# Shaping a minibinder against a B box-type domain-containing protein from Rotaria

The starting design is a helical minibinder of 90 residues. It lays its first helix across the strands and loops of its target, a B box-type domain-containing protein from Rotaria. Every structure and binding change described here comes from computation, and none from experiment.

Target sequence: MATAISGKRPCSKCDKGSSIFTCHGCQQSFCRKHAEEHRQELTNQVETLGQEHDILQRDIDNDTTHHPLLSRIDTWERESIDKIQQVANQARHDLNKFIDQTKQALKMTTNRLKSELQTSREAEDYTELDLKKWIDQLTQVRLDLEKSMNAYHLNDDVDDDQKSIIHFISVEDTQSTTTSDKSSSINRNSVSAKMEKFFRQDEVVKLSDDDLVAAYSGPKLRRSAILFGANLYSKGKHLIRFRIERKTNGNFYFGIVTHAQDDPESIFSTLTTAYGWWRCDYAVVHGVVRRNFSTIEILEGDEVTLSIDCDQTKIFLDHHRTQCSVQLLVDIDKCALPWKLVVALSSVGNCIRMLH

Starting binder sequence: MSKKEKKFARVARMYMMDLGLDSDEMEEKSKELRKFLGKKGSAKFLLLEDFEGVSEEEWEEIKKELIKIFGMSEEEADEFIEMTKELLKE

Backbone model:
């Protein structure tokens, strides 16, 4: 190295000049000329970095860089509101049509009565019998008007999961976890409380159609088949909709049990944690059967929805054809969360489907 | 409870639910039939062992009592008896 002779280092740029300056950053030595150039290069780089910083800062703060998912959310919101408004407007139109038809019928009756009164008054041809007749007729019109206020109902719990008007959206972080035990990602994928299926636990039950259909295929004289659902319910609200695909003799049970109950033979014999319904008209509360209503017969093609509210510790059963709606409060000290579905079929050939 | 008794209890209760009985009615009617069978003890519901050793002549009388006490049809009573006989053989 040339620095060994004079104790001075040569300039890194020209090798022939004695250095007067050593940069602490790059560890190079420079002559006067090249030291000035080096400082100017660093100054230029700092100025360039400052410009890049200003550009990046502007991009971070700028409205023109808004996230494209915000626009997607706005579109979903507008389209969803439009669908809701369309359905509401159709319902208003249908109700107004029914009201107008009822009013027209009543108006025809009152106009006929008015004509009779006017004709009899002008002829001075009436008695106490005519007055009684007219009073009775007017009273009947009043009663019919009052009845018309109760002649309609709003079906706001229609089973239309196949024709959902609104598909809810959510935002999820797509960034993978930094650990191999990404159980949070696996848990999200493995927790499918949205899509319930039957889980085979009773040999007399035949499952089909991706475990959405369950049929009693066991011996006629056994007269019972127990099924569990595949899902565990720990929180939130869940709806499970069924259709009766075949009904022979016997009936159906819909309910829940605690997650630890795995023995189908125990459901009605020794189990004290079962909550649910035999049809809609008998409640099973902690394994005790209680009469709720008069007998209701479940028919082939009927649809039933079991609603599970883990947060309020309630379950609901809706039989759609008869509009039977019942509920139970679940004692979580006796039927601990998480819960699972239980269905029972009491006759050979009975077949039930889950609807999604 | 034995496996056979568990099976009988489940099937019998589902049978009674199909007849439209609640738990109080099941208990009342079960106790009445157990009394007819000469059974003692505090069981709330029918036991499979209540029917052990029943002769064919006794089954005919039991059928009449099933119809009377539980309101079964003749077909329902025959099915209940046949189910009970099958479980006794297991």
């Amino acid at each position: 190295m040339a620095t060994a002779i004079s104790g001075k280092r040569p300039c890194s740029k020209c090798d022939k000049g004695s250095s007067i300056f050593t940069c602490h950053g790059c560890q190079q030595s420079f002559c006067r000329k090249h030291a000035e150039e080096h400082r100017q290069e660093l100054t230029n780089q700092v100025e360039t970095l400052g410009q890049e910083h200003d550009i990046l800062q502007r991009d971070i703060d700028n409205d023109t860089t808004h996230h494209p998912l915000l626009s997607r959310i706005d579109t979903w919101e507008r389209e969803s509101i439009d669908k809701i408004q369309q359905v509401a407007n159709q319902a208003r139109h249908d109700l107004n049509k029914f009201i107008d038809q009822t009013k027209q019928a009543l108006k025809m009756t009152t106009n006929r009565l008015k004509s009779e009164l006017q004709t009899s008054r002008e002829a001075e041809d009436y008695t106490e019998l005519d007055l009684k007749k007219w009073i009775d007729q007017l009273t009947q019109v009043r009663l019919d008007l009052e009845k018309s206020m109760n002649a309609y109902h709003l079906n706001d719990d229609v089973d239309d999961d196949q024709k959902s008007i609104i598909h809810f959206i959510s935002v999820e972080d797509t960034q993978s976890t930094t650990t191999s035990d990404k159980s949070s990602s696996i848990n999200r994928n493995s927790v499918s409380a949205k899509m319930e299926k039957f889980f085979r636990q009773d040999e007399v039950v035949k499952l089909s159609d991706d475990d959405l259909v369950a049929a009693y295929s066991g011996p006629k004289l056994r007269r019972s088949a127990i099924l569990f659902g595949a899902n565990l319910y720990s929180k939130g609200k869940h709806l499970i909709r069924f259709r009766i695909e075949r009904k022979t003799n016997g009936n159906f049970y819909f309910g829940i049990v605690t997650h630890a109950q795995d023995d189908p033979e125990s459901i009605f014999s020794t189990l004290t944690t079962a909550y649910g319904w035999w049809r809609c008209d008998y409640a099973v509360v902690h394994g005790v059967v209680r009469r709720n209503f008069s007998t209701i017969e479940i028919l082939e093609g009927d649809e039933v929805t079991l609603s599970i509210d883990c947060d309020q510790t309630k379950i609901f059963l809706d039989h759609h054809r008869t509009q039977c709606s019942v509920q139970l409060l679940v004692d979580i000290d006796k039927c601990a969360l998480p819960w699972k579905l239980v269905v029972a079929l009491s006759s050979v050939g009975n077949c039930i489907r889950m609807l999604h | 409870m034995s496996k056979k008794e568990k099976k009988f209890a489940r099937v019998a209760r589902m049978y009674m639910m199909d007849l439209g009985l609640d738990s109080d009615e099941m208990e009342e009617k079960s106790k009445e039939l157990r009394k007819f069978l000469g059974k003692k003890g505090s069981a709330k519901f029918l036991l499979l062992e209540d029917f052990e050793g029943v002769s064919e002549e006794e089954w005919e009388e039991i059928k009449k009592e099933l119809i009377k006490i539980f309101g079964m049809s003749e077909e329902e009573a025959d099915e209940f008896i046949e189910m009970t006989k099958e479980l006794l053989k297991e």

In the middle of helix 1, the binder's M14 and M17 rest against the target's aromatic F268 and W278, while its D18 hydrogen-bonds to the target's N251 and S346. Earlier in that helix, the binder's K6, K7 and R10 face the target's acidic D263 and E265. Helix 2 meets the target's V289 and R291, and helix 4 lies beside a basic target loop running from K220 to R223. Each step mutates the running best and is compared with it.

## Helix 1 and its surroundings

If R to K at position 13 were made, would the binder lose grip on the target?

No, its predicted grip tightens, and this variant becomes the running best. The binder's R13, in helix 1, leans on the target's F268 and hydrogen-bonds to its backbone. Lysine gives up the leaning contact, keeps the bond and also bonds to the backbone of the target's G287. Its compact charged tip may fit between these backbone oxygens more easily than arginine's broad one.

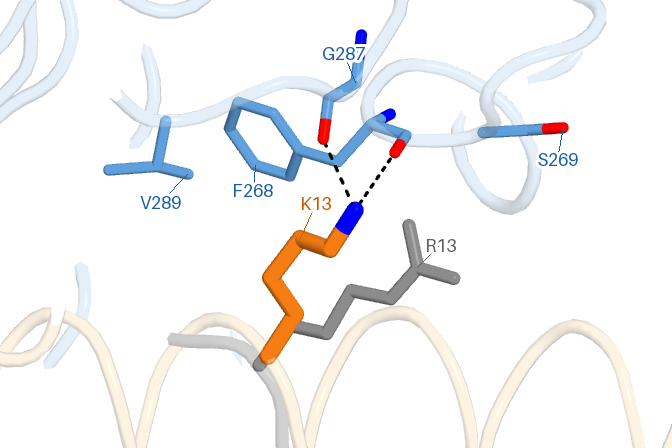
R to K at position 13 near the target's F268 and G287, with the old side chain gray, the new one orange and the target's residues blue. Only one of the repeated predictions is pictured each time, with dashes for its possible hydrogen bonds; the description keeps to bonds found in a majority of the models.

In which direction do K to R at position 7, Y to L at position 15 and F to E at position 45 push binding?

Upward, by prediction, and all three are carried forward. In helix 1, the binder's K7 only rests against the target's E265, whereas the longer arginine adds a salt bridge, despite nearing the target's like-charged R222. Y15, in the same helix, has no stable contact at this stage, and leucine just grazes the target's R223. Loop position 45 stays clear of the target. The salt bridge is a plausible cause, but the mutations are not tested separately.

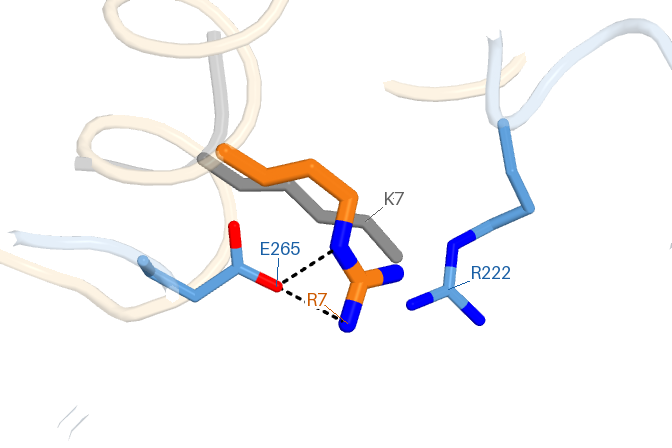
K to R at position 7 beside the target's R222 and E265, with the old binder laid onto the new pose.

## Helix 4 and the target's charged loops

Is the variant with E to M at position 82 worth pursuing for binding?

No, it is predicted to bind worse, so the glutamate stays. Both side chains lie against the target's L221 from helix 4, and the contacts do not explain the decline. Methionine might seem a natural partner for leucine, but a negative charge may be more useful beside this basic loop.

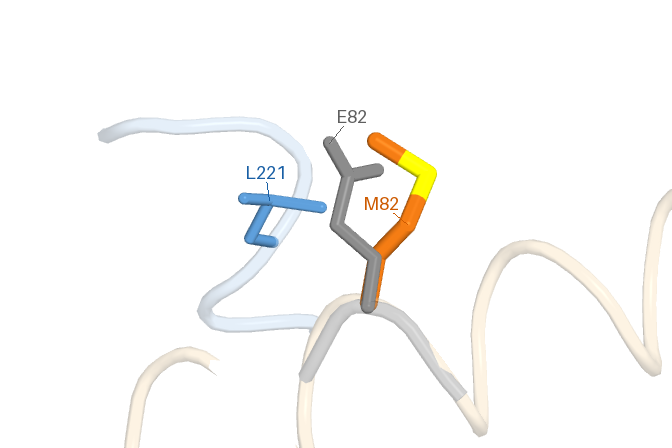
E to M at position 82 next to the target's L221.

Is the interaction likely to be reinforced by R to E at position 10 together with E to Y at position 82?

No, the prediction has it badly undermined, and the pair is dropped. Glutamate at binder position 10 keeps the hydrogen bond to the target's S224 but loses arginine's salt bridge to E265 and contact with I226. The binder's K6 and R7 lose their salt bridges too, and Y82 leaves the target's L221. An acid may be repelled by the target's acidic patch, though either mutation could contribute.

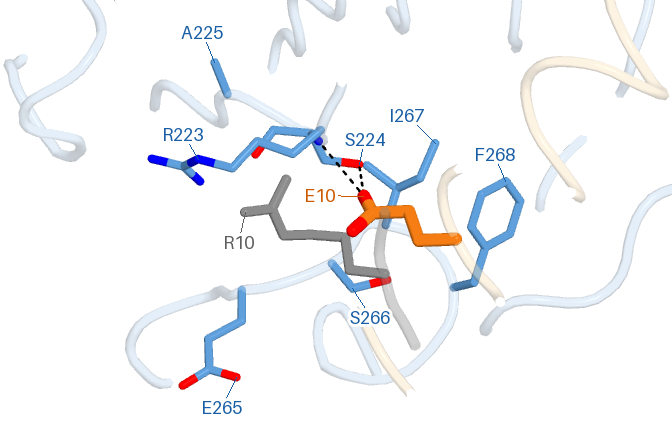
R to E at position 10 among the target's S224, E265, S266 and F268.

## The centre of the interface and its flanks

Would the binder lose grip with D to E at position 18, E to Q at position 25 and M to W at position 83?

Yes, its predicted grip loosens sharply, and none is kept. The variant cannot be placed reliably on the target, so its new contacts are unknown. Beforehand, the binder's D18 bonds to the target's N251 and S346, E25 forms a salt bridge with the target's R291, and M83 skims the target's L221. Lengthening the first, neutralising the second or enlarging the third could each do harm.

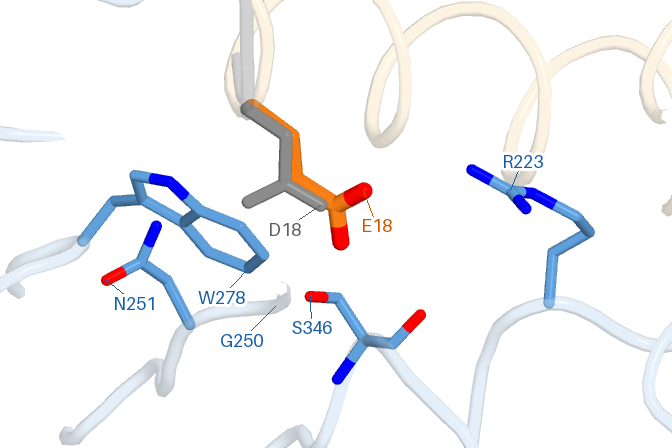
D to E at position 18 near the target's N251, W278 and S346, with the variant laid onto the earlier design's pose.

Which way do R to E at position 7 and M to F at position 14 move binding?

Steeply downward in the prediction, and both are discarded. The binder's E7 trades the salt bridge with the target's E265 for one with R223. F14 still meets the target's F268 and W278 and reaches I226 and A344, but leaves S346, which also loses its bond to the binder's D18. This step cannot separate the reversed charge from the bulkier ring.

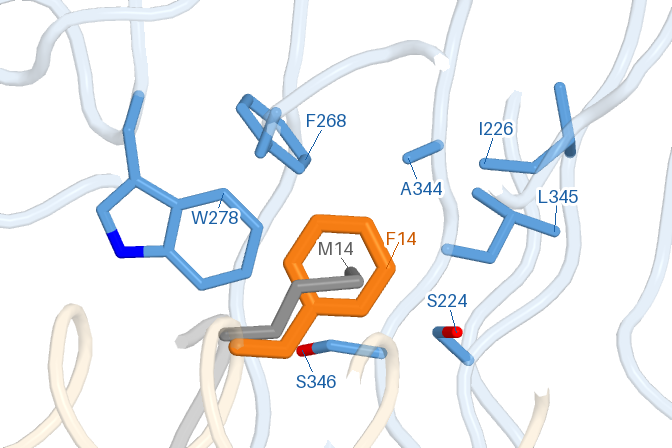
M to F at position 14 among the target's I226, F268, W278, A344 and S346.

Is a variant with R to S at position 10 and A to S at position 43 worth pursuing?

Yes, it is predicted to bind better, and it becomes the running best. The binder's S10 keeps the hydrogen bond to the target's S224 and still touches E265, although the salt bridge goes. The binder's V11 now settles against the target's R222 and S224, suggesting that a smaller neighbour lets the helix sit closer. Loop position 43 makes no lasting contact either way, so position 10 is the likelier cause, though unproven.

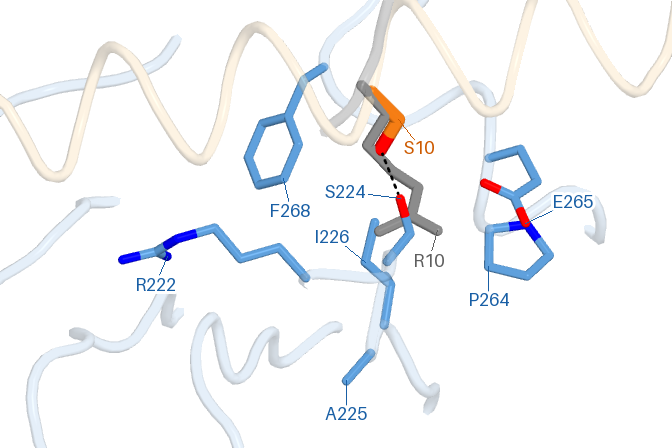
R to S at position 10 near the target's R222, S224 and E265.

Is M to F at position 14, on its own, likely to reinforce the interaction?

No, it is expected to undermine it severely, and methionine stays. The binder's M14 nestles among the target's I226, F268, W278 and S346. Phenylalanine again leaves S346 and touches S224 and A344, while the binder's V11 comes away from the target's R222 and S224. The rigid ring probably props up the helix where flexible methionine can mould itself to the pocket.

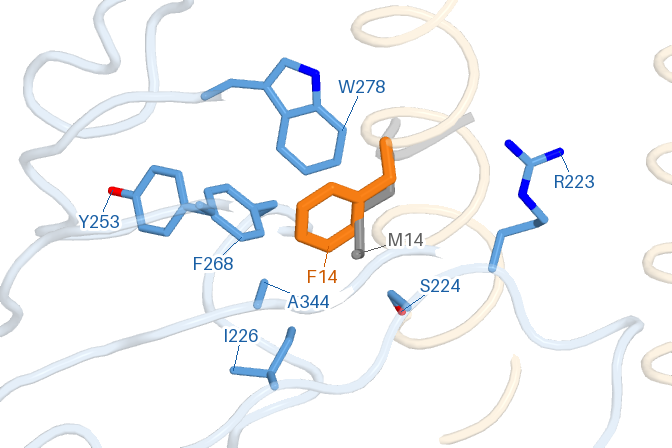
M to F at position 14 beside the target's S224, I226, F268, W278 and A344.

## The charged and polar side chains

If E to K at position 79 were made, would the binder's grip slip?

Yes, its predicted grip weakens greatly, with no dependable placement on the target, and the mutation is dropped. The binder's E79, in helix 4, only brushes the target's K220, L221 and R222. Charge acts at a distance, however, and lysine is probably repelled by this positive loop.

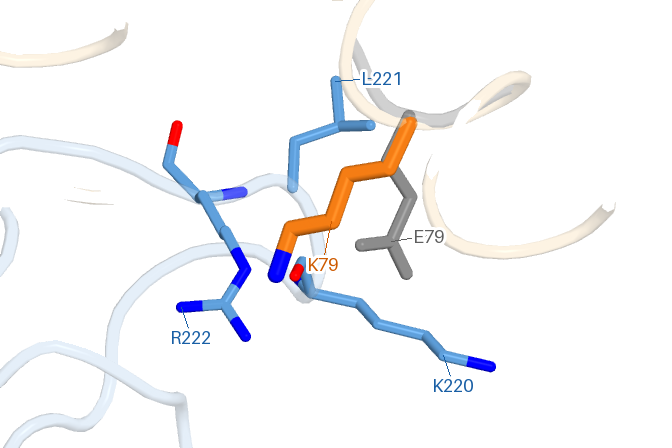
E to K at position 79 near the target's K220, L221 and R222, with the variant laid onto the earlier design's pose.

In which direction do R to K at position 7, D to E at position 18 and L to F at position 21 push binding?

Far downward, as modelled, so the running best stands. The binder's K7 loses the salt bridge to the target's E265. E18 keeps aspartate's salt bridge to the target's R222 but loses the hydrogen bonds to N251 and S346, perhaps because it is too long. Loop position 21 grazes the target's Y282, V289 and R291 both before and after. The blame cannot be assigned to one mutation.

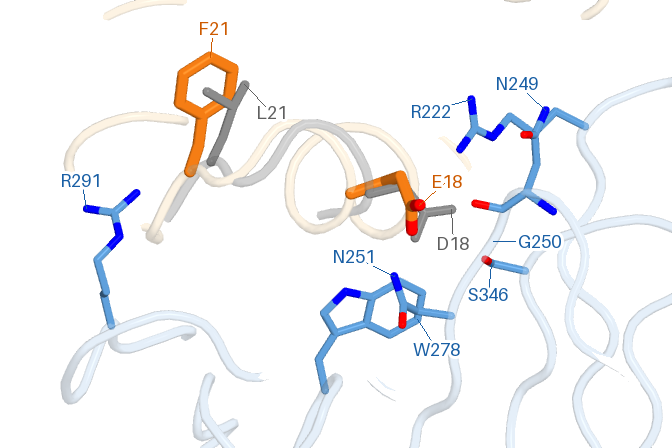
D to E at position 18 and L to F at position 21, with the target's R222, N251, W278, R291 and S346.

Are R to K at position 7 and S to R at position 10 worth pursuing together?

No, predicted binding is worse, and neither is kept. The salt bridge to the target's E265 passes from binder position 7 to position 10, while the binder's V11 loses its contacts with the target's R222, R223 and S224. This fits the idea that the bridge is better made from position 7, leaving a small residue at position 10.

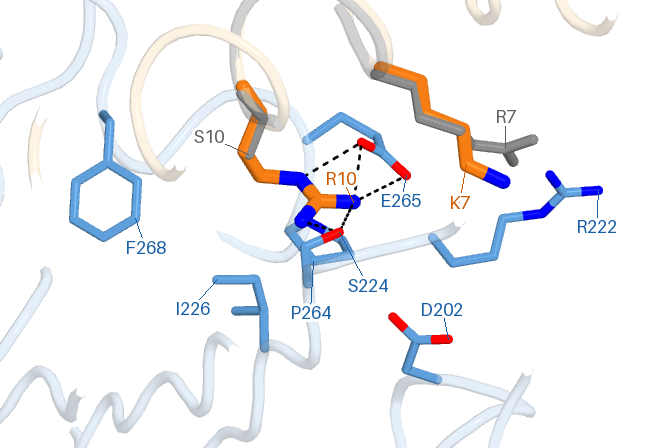
S to R at position 10 and R to K at position 7, near the target's R222, S224, I226 and E265.

## Helix 2 and its neighbours

Is the interaction likely to be reinforced by M to I at position 26, E to Y at position 79 and E to Q at position 82?

No, it is predicted to be undermined, and the set is discarded. In helix 2, the shorter I26 loses methionine's contact with the target's V289. The binder's Y79 gains a hydrogen bond to the backbone of the target's L221 and lies against L221 and R223, while Q82 still touches L221. These gains may not repay the lost V289 contact and the removal of acids beside the basic loop.

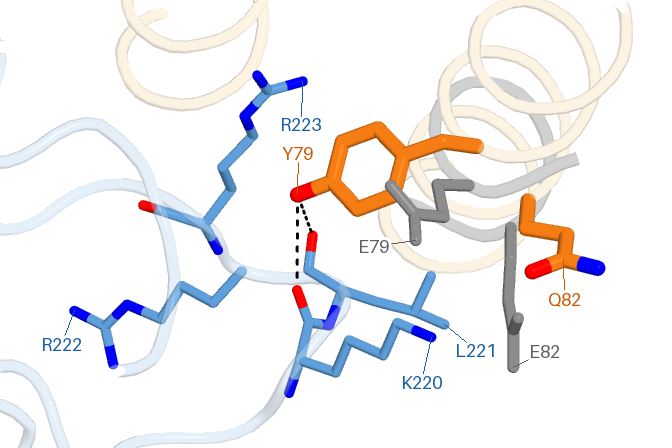
E to Y at position 79 and E to Q at position 82, along the target's loop from K220 to R223.

Would E to P at position 25 cost the binder grip?

Yes, its predicted grip loosens greatly, so glutamate remains. The binder's E25 forms a salt bridge with the target's R291, and proline makes no lasting contact. Proline also lacks a backbone NH and may distort helix 2, so both charge and shape could matter.

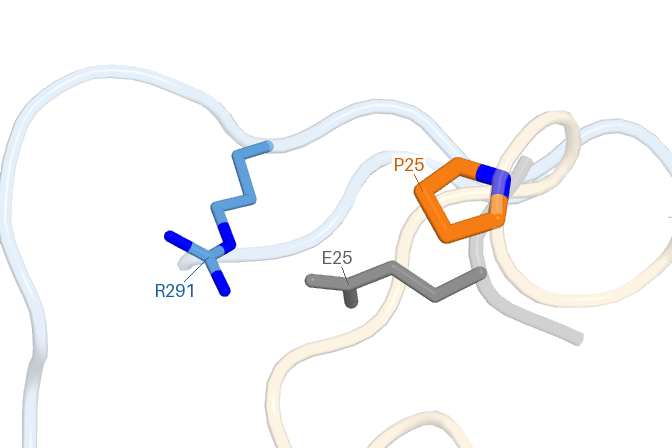
E to P at position 25 beside the target's R291.

Which way do M to A at position 17 and E to D at position 82 move binding?

Sharply downward, by prediction, and both are dropped. The binder's M17 spans the target's F268, W278 and V289, whereas alanine only skims W278, R279 and Y282. D82 keeps both the negative charge and the contact with the target's L221. The emptied hydrophobic site is therefore the likelier cause, although it is not tested alone.

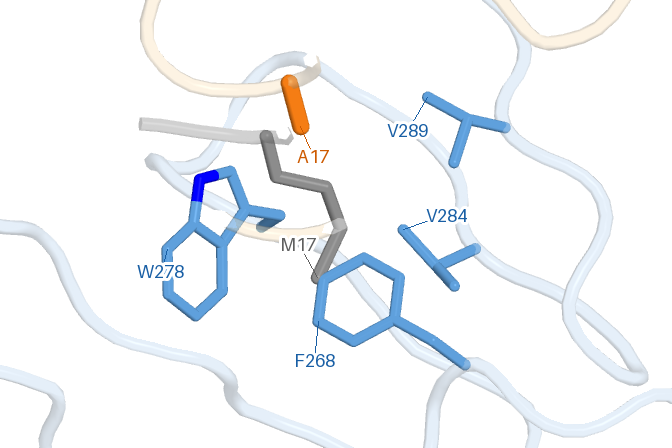
M to A at position 17 among the target's F268, W278, V284 and V289.

## What this target wants from a binder

The best design overall carries R to K at position 13, K to R at 7, Y to L at 15, F to E at 45, R to S at 10 and A to S at 43. It is predicted to bind far better than the start, with a confidently modelled interface.

Final binder sequence: MSKKEKRFASVAKMLMMDLGLDSDEMEEKSKELRKFLGKKGSSKELLLEDFEGVSEEEWEEIKKELIKIFGMSEEEADEFIEMTKELLKE

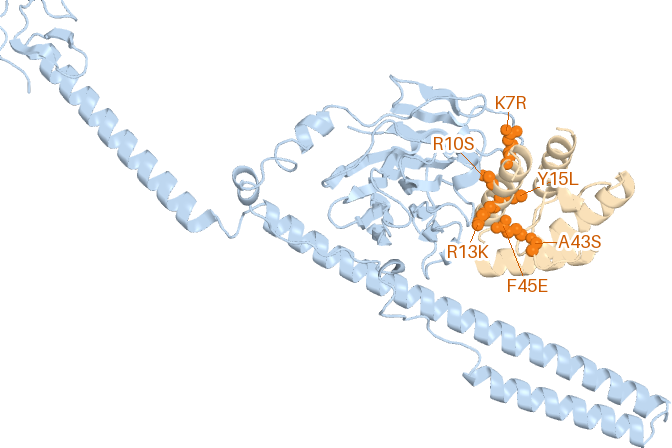
The whole final complex, with the target pale blue, the binder pale orange and the side chains that differ from the start as orange spheres.

The predictions favor flexible hydrophobic side chains at binder positions 14 and 17, where methionines cover the target's F268 and W278. Around them, they favor lysine at 13 for the target's backbone oxygens and, on evidence from combined mutations, a short aspartate at 18 for N251 and S346. Similar evidence points to arginine at 7 for the target's E265, a small serine at 10 for S224 and methionine at 26 for V289.

On the flanks, they favor acids facing the target's basic residues: the binder's E25 opposite R291, and its E79 and E82 beside the loop from K220 to R223. They argue against phenylalanine at 14, proline at 25, lysine at 79 and methionine at 82 and, less directly, against acids at 7 or 10 and alanine at 17.